Substitutions in a minibinder against human NKG2D

The target is the C-type lectin domain of human NKG2-D type II integral membrane protein: PCPKNWICYKNNCYQFFDESKNWYESQASCMSQNASLLKVYSKEDQDLLKLVKSYHWMGLVHIPTNGSWQWEDGSILSPNLLTIIEMQKGDCALYASSFKGYIENCSTPNTYICMQ

The starting minibinder, which serves as the first parent, is: MKEKVKKFKKLAREVVKEAKSEEEKARKGLELIKKYLGKALVPPFEKPSSSGVVILSQLSEEELEEIKSMSPEELKEYLNADIEYAKKRLKELQ

Computed backbone of the complex, before any changes:
Amino acid sequence: PCPKNWICYKNNCYQFFDESKNWYESQASCMSQNASLLKVYSKEDQDLLKLVKSYHWMGLVHIPTNGSWQWEDGSILSPNLLTIIEMQKGDCALYASSFKGYIENCSTPNTYICMQ
Amino acid sequence: MKEKVKKFKKLAREVVKEAKSEEEKARKGLELIKKYLGKALVPPFEKPSSSGVVILSQLSEEELEEIKSMSPEELKEYLNADIEYAKKRLKELQ
Repeated sequence: PCPKNWICYKNNCYQFFDESKNWYESQASCMSQNASLLKVYSKEDQDLLKLVKSYHWMGLVHIPTNGSWQWEDGSILSPNLLTIIEMQKGDCALYASSFKGYIENCSTPNTYICMQ
Repeated sequence: MKEKVKKFKKLAREVVKEAKSEEEKARKGLELIKKYLGKALVPPFEKPSSSGVVILSQLSEEELEEIKSMSPEELKEYLNADIEYAKKRLKELQ
């Protein structure tokens, strides 16, 4: 069972927030809802994400000390799961439709997706 | 079929790496898009011109083959977030 007004899909709960916040503020907002920023783990189970028509913060970050991209729960980004596009440098990533991620400066305000 | 996509990626990476201005990147990039991927892909990126070659060069060969087969309407829907992002980047560069 999902929080009121959240989207229930294939055992996950999703909410799109129209407020523009930087990555850290977006993370805090999701945490206040007992959630986290979007984690992409399966094209099959998360195929609703193909319907996304803009770009939003997700919970993917670059770990400077070891150079890996990791989700908030510490898991490593799977190599075939997202197409990562670099248009500028940054340590955070935006989710865009069709399983693409854009590297972005963590301080930039953007709308965001929370997930449970 | 896959030969054109592979050649696009190789040449597009060279343009992105070696172009000395955004105008040069845009001009050469749009030429490569038209020649190797198809004219249908030119209009979505015409205005944020240099961003198209950068974005398309980073897609997988499989993704590039898929978008080559799409109608103009399908392309617009498929690339909507990418086009919006490219427009944001163009504004930030001004």

Every structure and binding outcome described here is a computed prediction rather than a measurement.

When the binder receives arginine in place of Asp82 and serine in place of Glu84, its predicted binding weakens greatly. In the parent, Asp82 forms a salt bridge with target Lys100 and a hydrogen bond with target Tyr102, while Glu84 hydrogen-bonds to target Ser54. The mutant cannot be placed reliably, plausibly because arginine brings a positive charge toward the lysine.

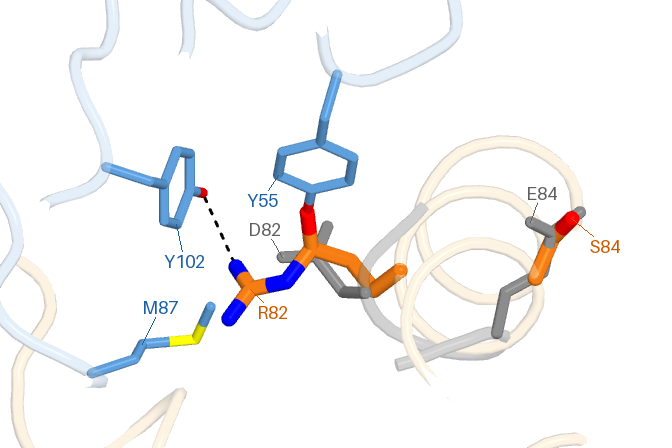
Arginine for Asp82 and serine for Glu84, with the parent overlaid on the new pose, old side chains gray, new ones orange, and target Tyr55, Met87 and Tyr102 blue. These views use one predicted model apiece and draw its polar contacts as dashes; a bond that most other predictions lack is treated as absent in the text.

With glutamine in place of Asn80 and glutamate in place of Asp82, the binder is predicted to bind far less tightly. Gln80 rests against target Lys53 but loses the hydrogen bond to its backbone. Glu82 keeps the salt bridge, yet hydrogen-bonds to target Ser97 instead of Tyr102, suggesting that length matters as well as charge.

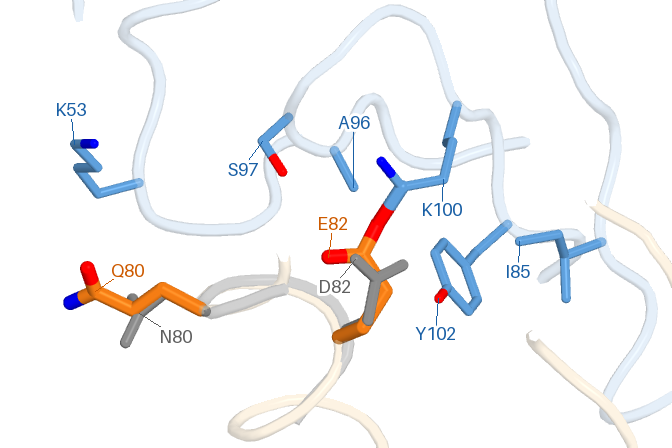
Glutamine for Asn80 and glutamate for Asp82, with target Lys53, Ser97, Lys100 and Tyr102.

The computed consequence of glutamine in place of Lys47, tyrosine in place of Ser49, glycine in place of Ser51 and glutamine in place of Asn80 is a gain in binding. Gln80 now both packs against target Lys53 and hydrogen-bonds to its backbone, and binder Arg89 reaches target Met87. The other new residues make little or no contact. Since Gln80 is tolerated here, Glu82 is the likelier cause of the previous loss. This mutant becomes the parent.

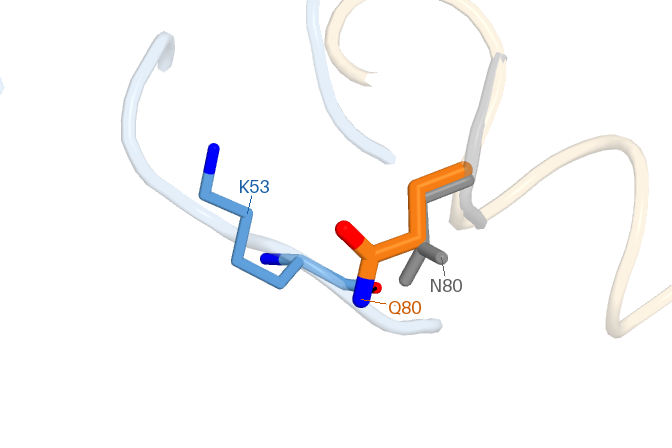
Glutamine for Asn80, beside target Lys53.

The mutant with asparagine in place of Pro48 and arginine in place of Lys88 is predicted to bind better. Residue 48 lies in a loop without steady target contact. Arg88 still lies against target Tyr55, but trades a salt bridge with target Glu104 for hydrogen bonds to target Asn110 and the Pro109 backbone, which may suit its broad guanidinium group. Although Gln80 loses its hydrogen bond, both substitutions are carried forward.

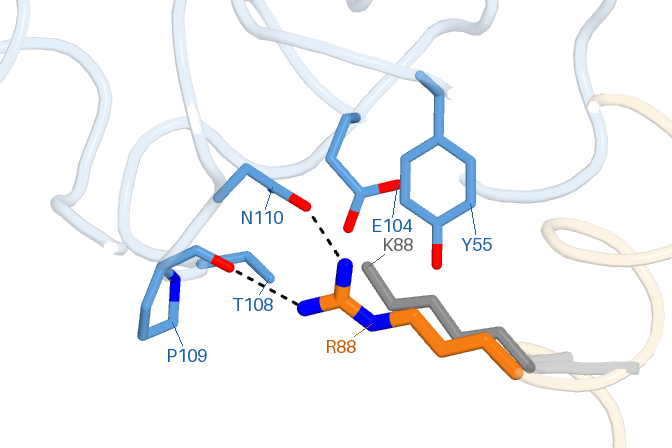
Arginine for Lys88, with target Tyr55, Glu104, Pro109 and Asn110.

Applied together, tyrosine in place of Gly51, valine in place of Ile55, glutamate in place of Gln80 and isoleucine in place of Ala86 are predicted to be detrimental. Tyr51 and Ile86 pack against target Met87, and Glu80 forms a salt bridge with target Lys53. However, the shorter Val55 only grazes target Ile85, Met87 and Tyr102, and binder Glu84 and Tyr85 lose hydrogen bonds. These losses apparently outweigh the gains, and the parent stands.

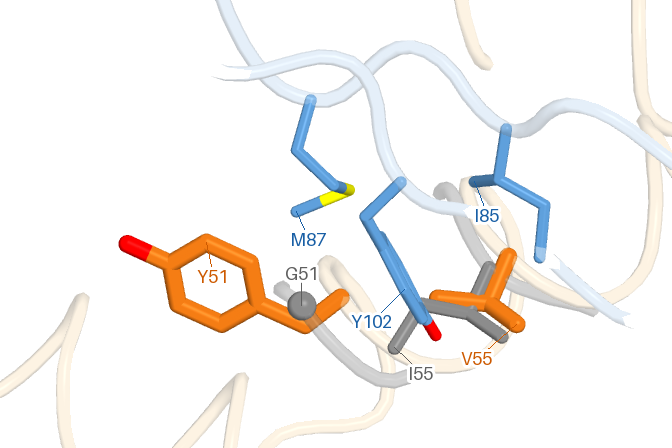
Valine for Ile55 and tyrosine for Gly51, with target Ile85, Met87 and Tyr102.

When the parent takes serine in place of Pro43, valine in place of Ile55, glutamate in place of Gln80 and proline in place of Asp82, binding is expected to weaken sharply. No dependable complex emerges. Proline cannot form the salt bridge to target Lys100 and may also distort the binder's last helix, which supplies most of the interface.

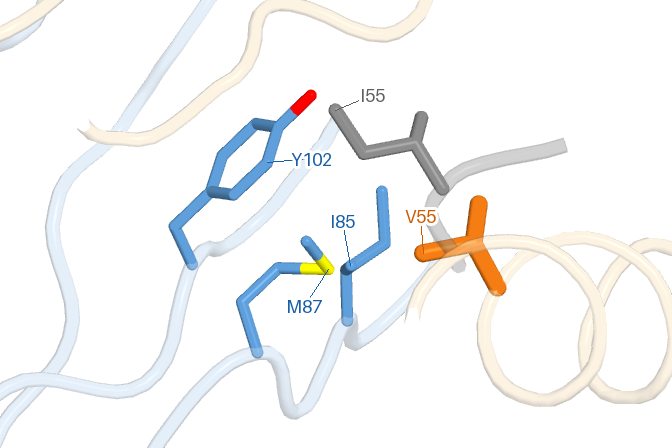
Valine for Ile55, with target Ile85, Met87 and Tyr102.

With phenylalanine in place of Gly51, glutamate in place of Gln58, glutamate in place of Asp82 and asparagine in place of Ile83, modelled binding is much weaker, and the binder's position is uncertain. Lengthening Asp82 is again suspect, but so is altering Gln58, which in the parent covers target Ile85 and hydrogen-bonds to the backbone of target Glu86.

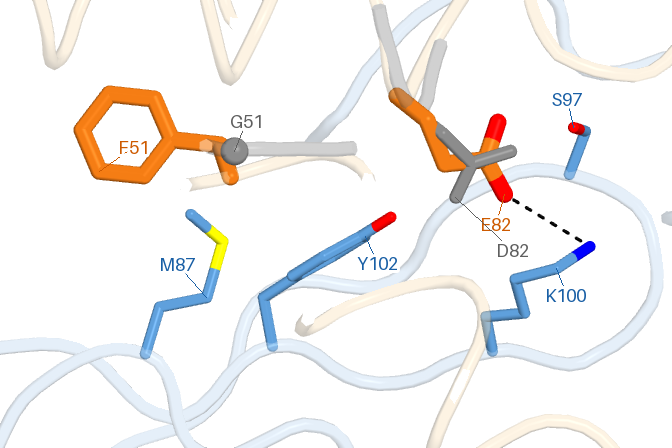
Glutamate for Asp82 and phenylalanine for Gly51, with target Met87, Ser97, Lys100 and Tyr102.

Histidine in place of Tyr78 and asparagine in place of Glu84 make little difference to predicted binding. Packing against target Ser98 and Tyr55 loosens, and the hydrogen bond to target Ser54 disappears. Meanwhile, binder Leu59, Glu77 and Ala86 settle against target Lys100, Lys53 and Met87, respectively, perhaps compensating. The parent is retained.

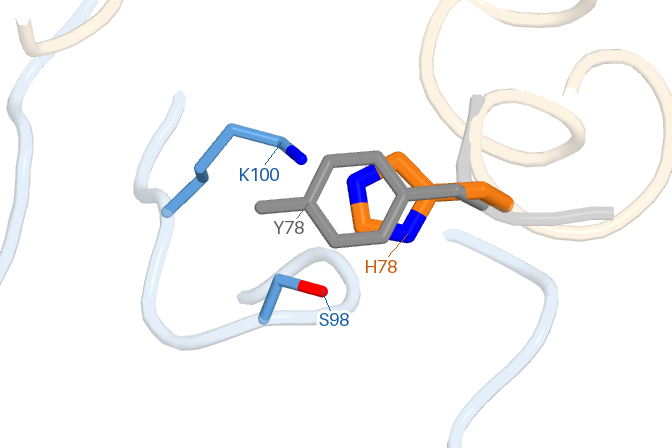
Histidine for Tyr78, with target Ser98 and Lys100.

The mutant carrying valine in place of Ile55, asparagine in place of Gln58, glutamate in place of Gln80 and asparagine in place of Ala81 is predicted to bind far worse. It finds no clear bound position. The parent's Ala81 sits against target Ser54, where asparagine may not fit, while the shorter residues at 55 and 58 may fall short of target Ile85.

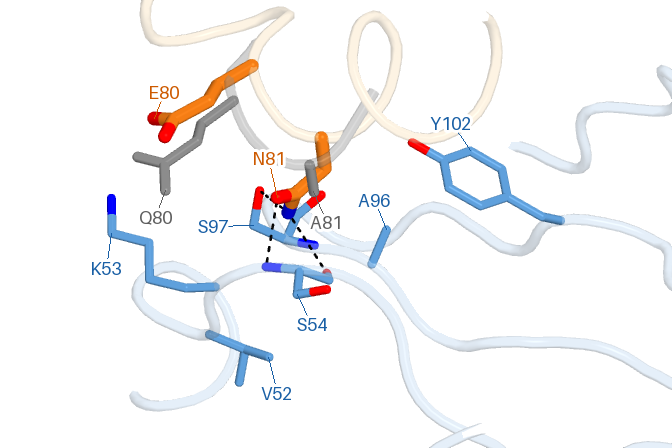
Asparagine for Ala81 and glutamate for Gln80, with target Lys53, Ser54 and Ala96.

Applied to this parent, alanine in place of Phe45, phenylalanine in place of Gly51, leucine in place of Ala81 and glutamate in place of Asp82 are predicted to be highly detrimental. The complex is too uncertain to reveal contacts, but enlarging the neighboring residues 81 and 82 could push their helix away from target Ser54 and Tyr102.

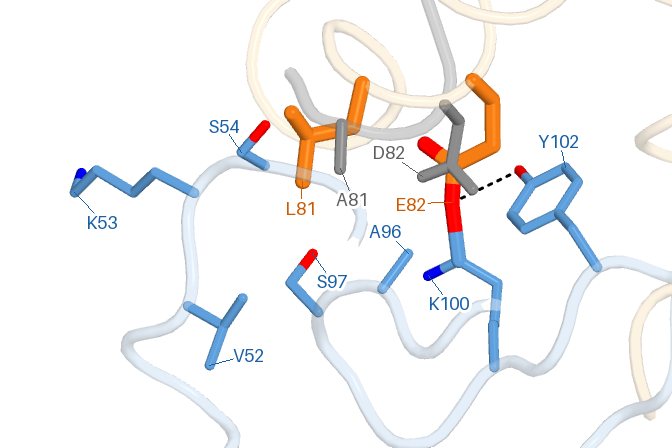
Leucine for Ala81 and glutamate for Asp82, with target Ser54, Ala96, Lys100 and Tyr102.

When arginine is put in place of Gln58, tyrosine in place of Gln80, glutamate in place of Ala81 and methionine in place of Glu84, computed binding falls steeply. No trustworthy arrangement results. Glu81 would probably crowd a charge against target Ser54, and methionine cannot reproduce the hydrogen bond that Glu84 makes there.

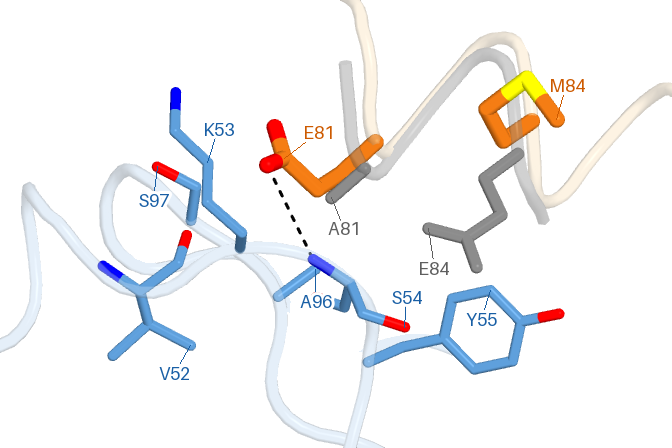
Glutamate for Ala81 and methionine for Glu84, with target Ser54, Tyr55 and Ala96.

With lysine in place of Val42, phenylalanine in place of Gly51, glutamate in place of Tyr78 and lysine in place of Arg88, the binder is expected to bind much less tightly. Phe51 meets target Met87 and Glu78 hydrogen-bonds to target Ser98, but Lys88 misses the backbone of target Pro109. Binder Tyr85 also loses its hydrogen bond to the backbone of target Ile103, and binder Asp82 and Arg89 lose packing, so the damage seems widely spread.

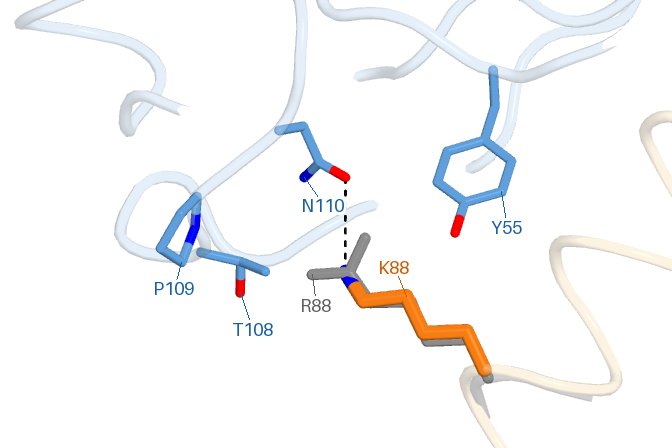
Lysine for Arg88, with target Tyr55, Pro109 and Asn110.

Lysine in place of Leu11 and alanine in place of Gly52 bring a predicted loss of binding. Neither position steadily touches the target, and the contacts offer no clear explanation: some appear elsewhere, while binder Ile55 leaves target Tyr102. A charge in the first helix might unsettle the fold. The parent remains unchanged.

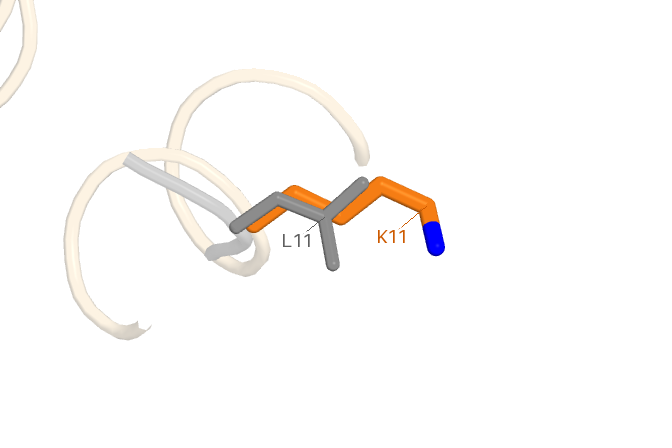
Lysine for Leu11, with no target residue close enough to draw.

The mutant with isoleucine in place of Val15, glutamate in place of Val42, serine in place of Pro43 and phenylalanine in place of Leu79 is predicted to bind slightly better. None of these makes steady target contact, so the effect is presumably indirect. Binder Ala86 now packs against target Met87, and Arg88 adds a hydrogen bond to target Tyr55. This mutant becomes the parent.

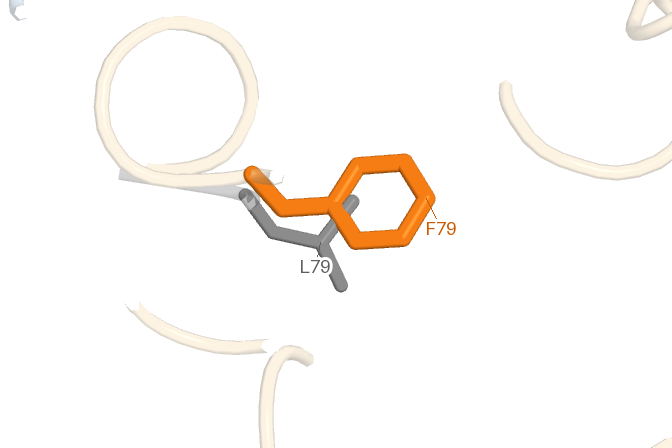
Phenylalanine for Leu79, with no target residue close enough to draw.

Applied to the new parent, leucine in place of Ile55, methionine in place of Gln58, tyrosine in place of Glu63 and leucine in place of Tyr85 are predicted to be severely detrimental, leaving no well-defined complex. The parent's Tyr85 nestles among target Tyr55, Met87, Leu94 and Tyr102 and hydrogen-bonds to target Glu104 and the Ile103 backbone. Leucine lacks both ring and hydroxyl. Hydrogen bonds from Gln58 and Glu63 to target Glu86 and Thr83 may be lost as well.

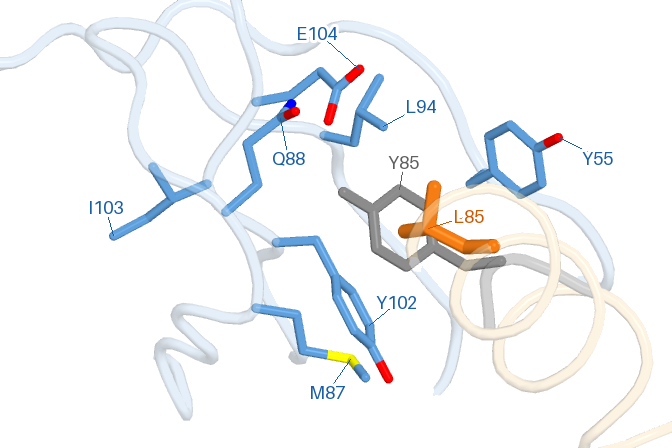
Leucine for Tyr85, with target Tyr55, Met87, Leu94, Tyr102 and Glu104.

When the binder takes alanine in place of Ile55, glutamate in place of Gln80, serine in place of Ala81 and glutamate in place of Lys87, predicted binding weakens greatly, and its placement becomes unreliable. Alanine is probably too small to cover target Ile85, Met87 and Tyr102, while serine brings a polar group toward target Ala96. The parent is kept.

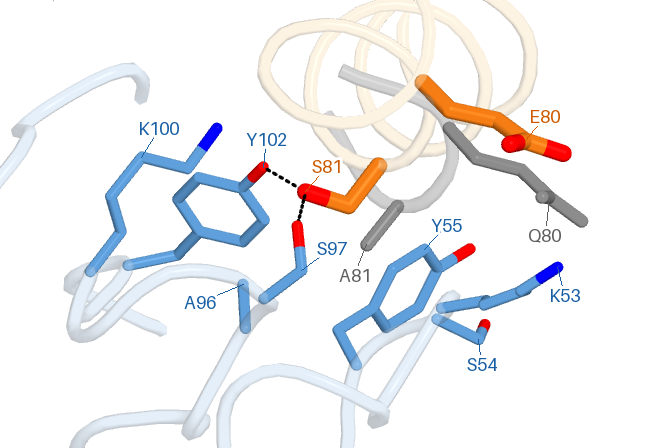
Serine for Ala81 and glutamate for Gln80, with target Lys53, Ser54 and Ala96.

The best design carries Ile15, Glu42, Ser43, Gln47, Asn48, Tyr49, Gly51, Phe79, Gln80 and Arg88. Its interface is modelled with confidence, and it is predicted to bind far better than the starting binder. Its sequence is: MKEKVKKFKKLAREIVKEAKSEEEKARKGLELIKKYLGKALESPFEQNYSGGVVILSQLSEEELEEIKSMSPEELKEYFQADIEYAKRRLKELQ

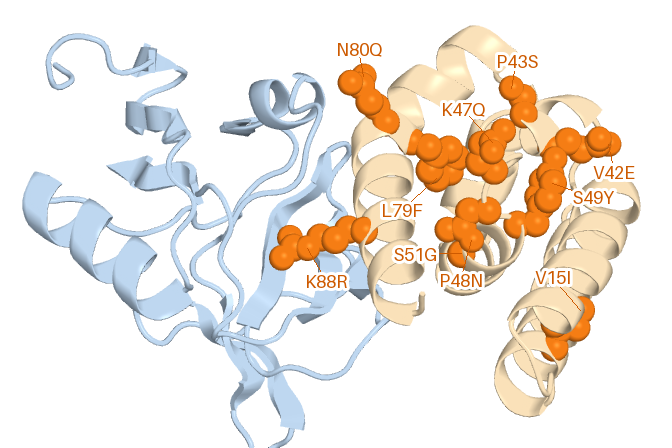
The final complex, with the target pale blue, the binder pale orange and substituted side chains as orange spheres.

The predictions favor a binder that covers the hydrophobic patch around target Ile85, Met87 and Tyr102, using isoleucine at binder position 55 and tyrosine at 85, supported by Val54, Ala86 and Arg89. Around this core they favor a small alanine at 81, a short, acidic aspartate at 82 for target Lys100 and Tyr102, and hydrogen bonding from glutamine at 58 and arginine at 88. Binder positions 78, 80 and 84 tolerate some change. Because substitutions always come in groups, each preference is an inference. The changes to avoid appear to be shortening Ile55, enlarging Ala81, replacing Asp82 or Tyr85, and adding aromatic bulk at 51.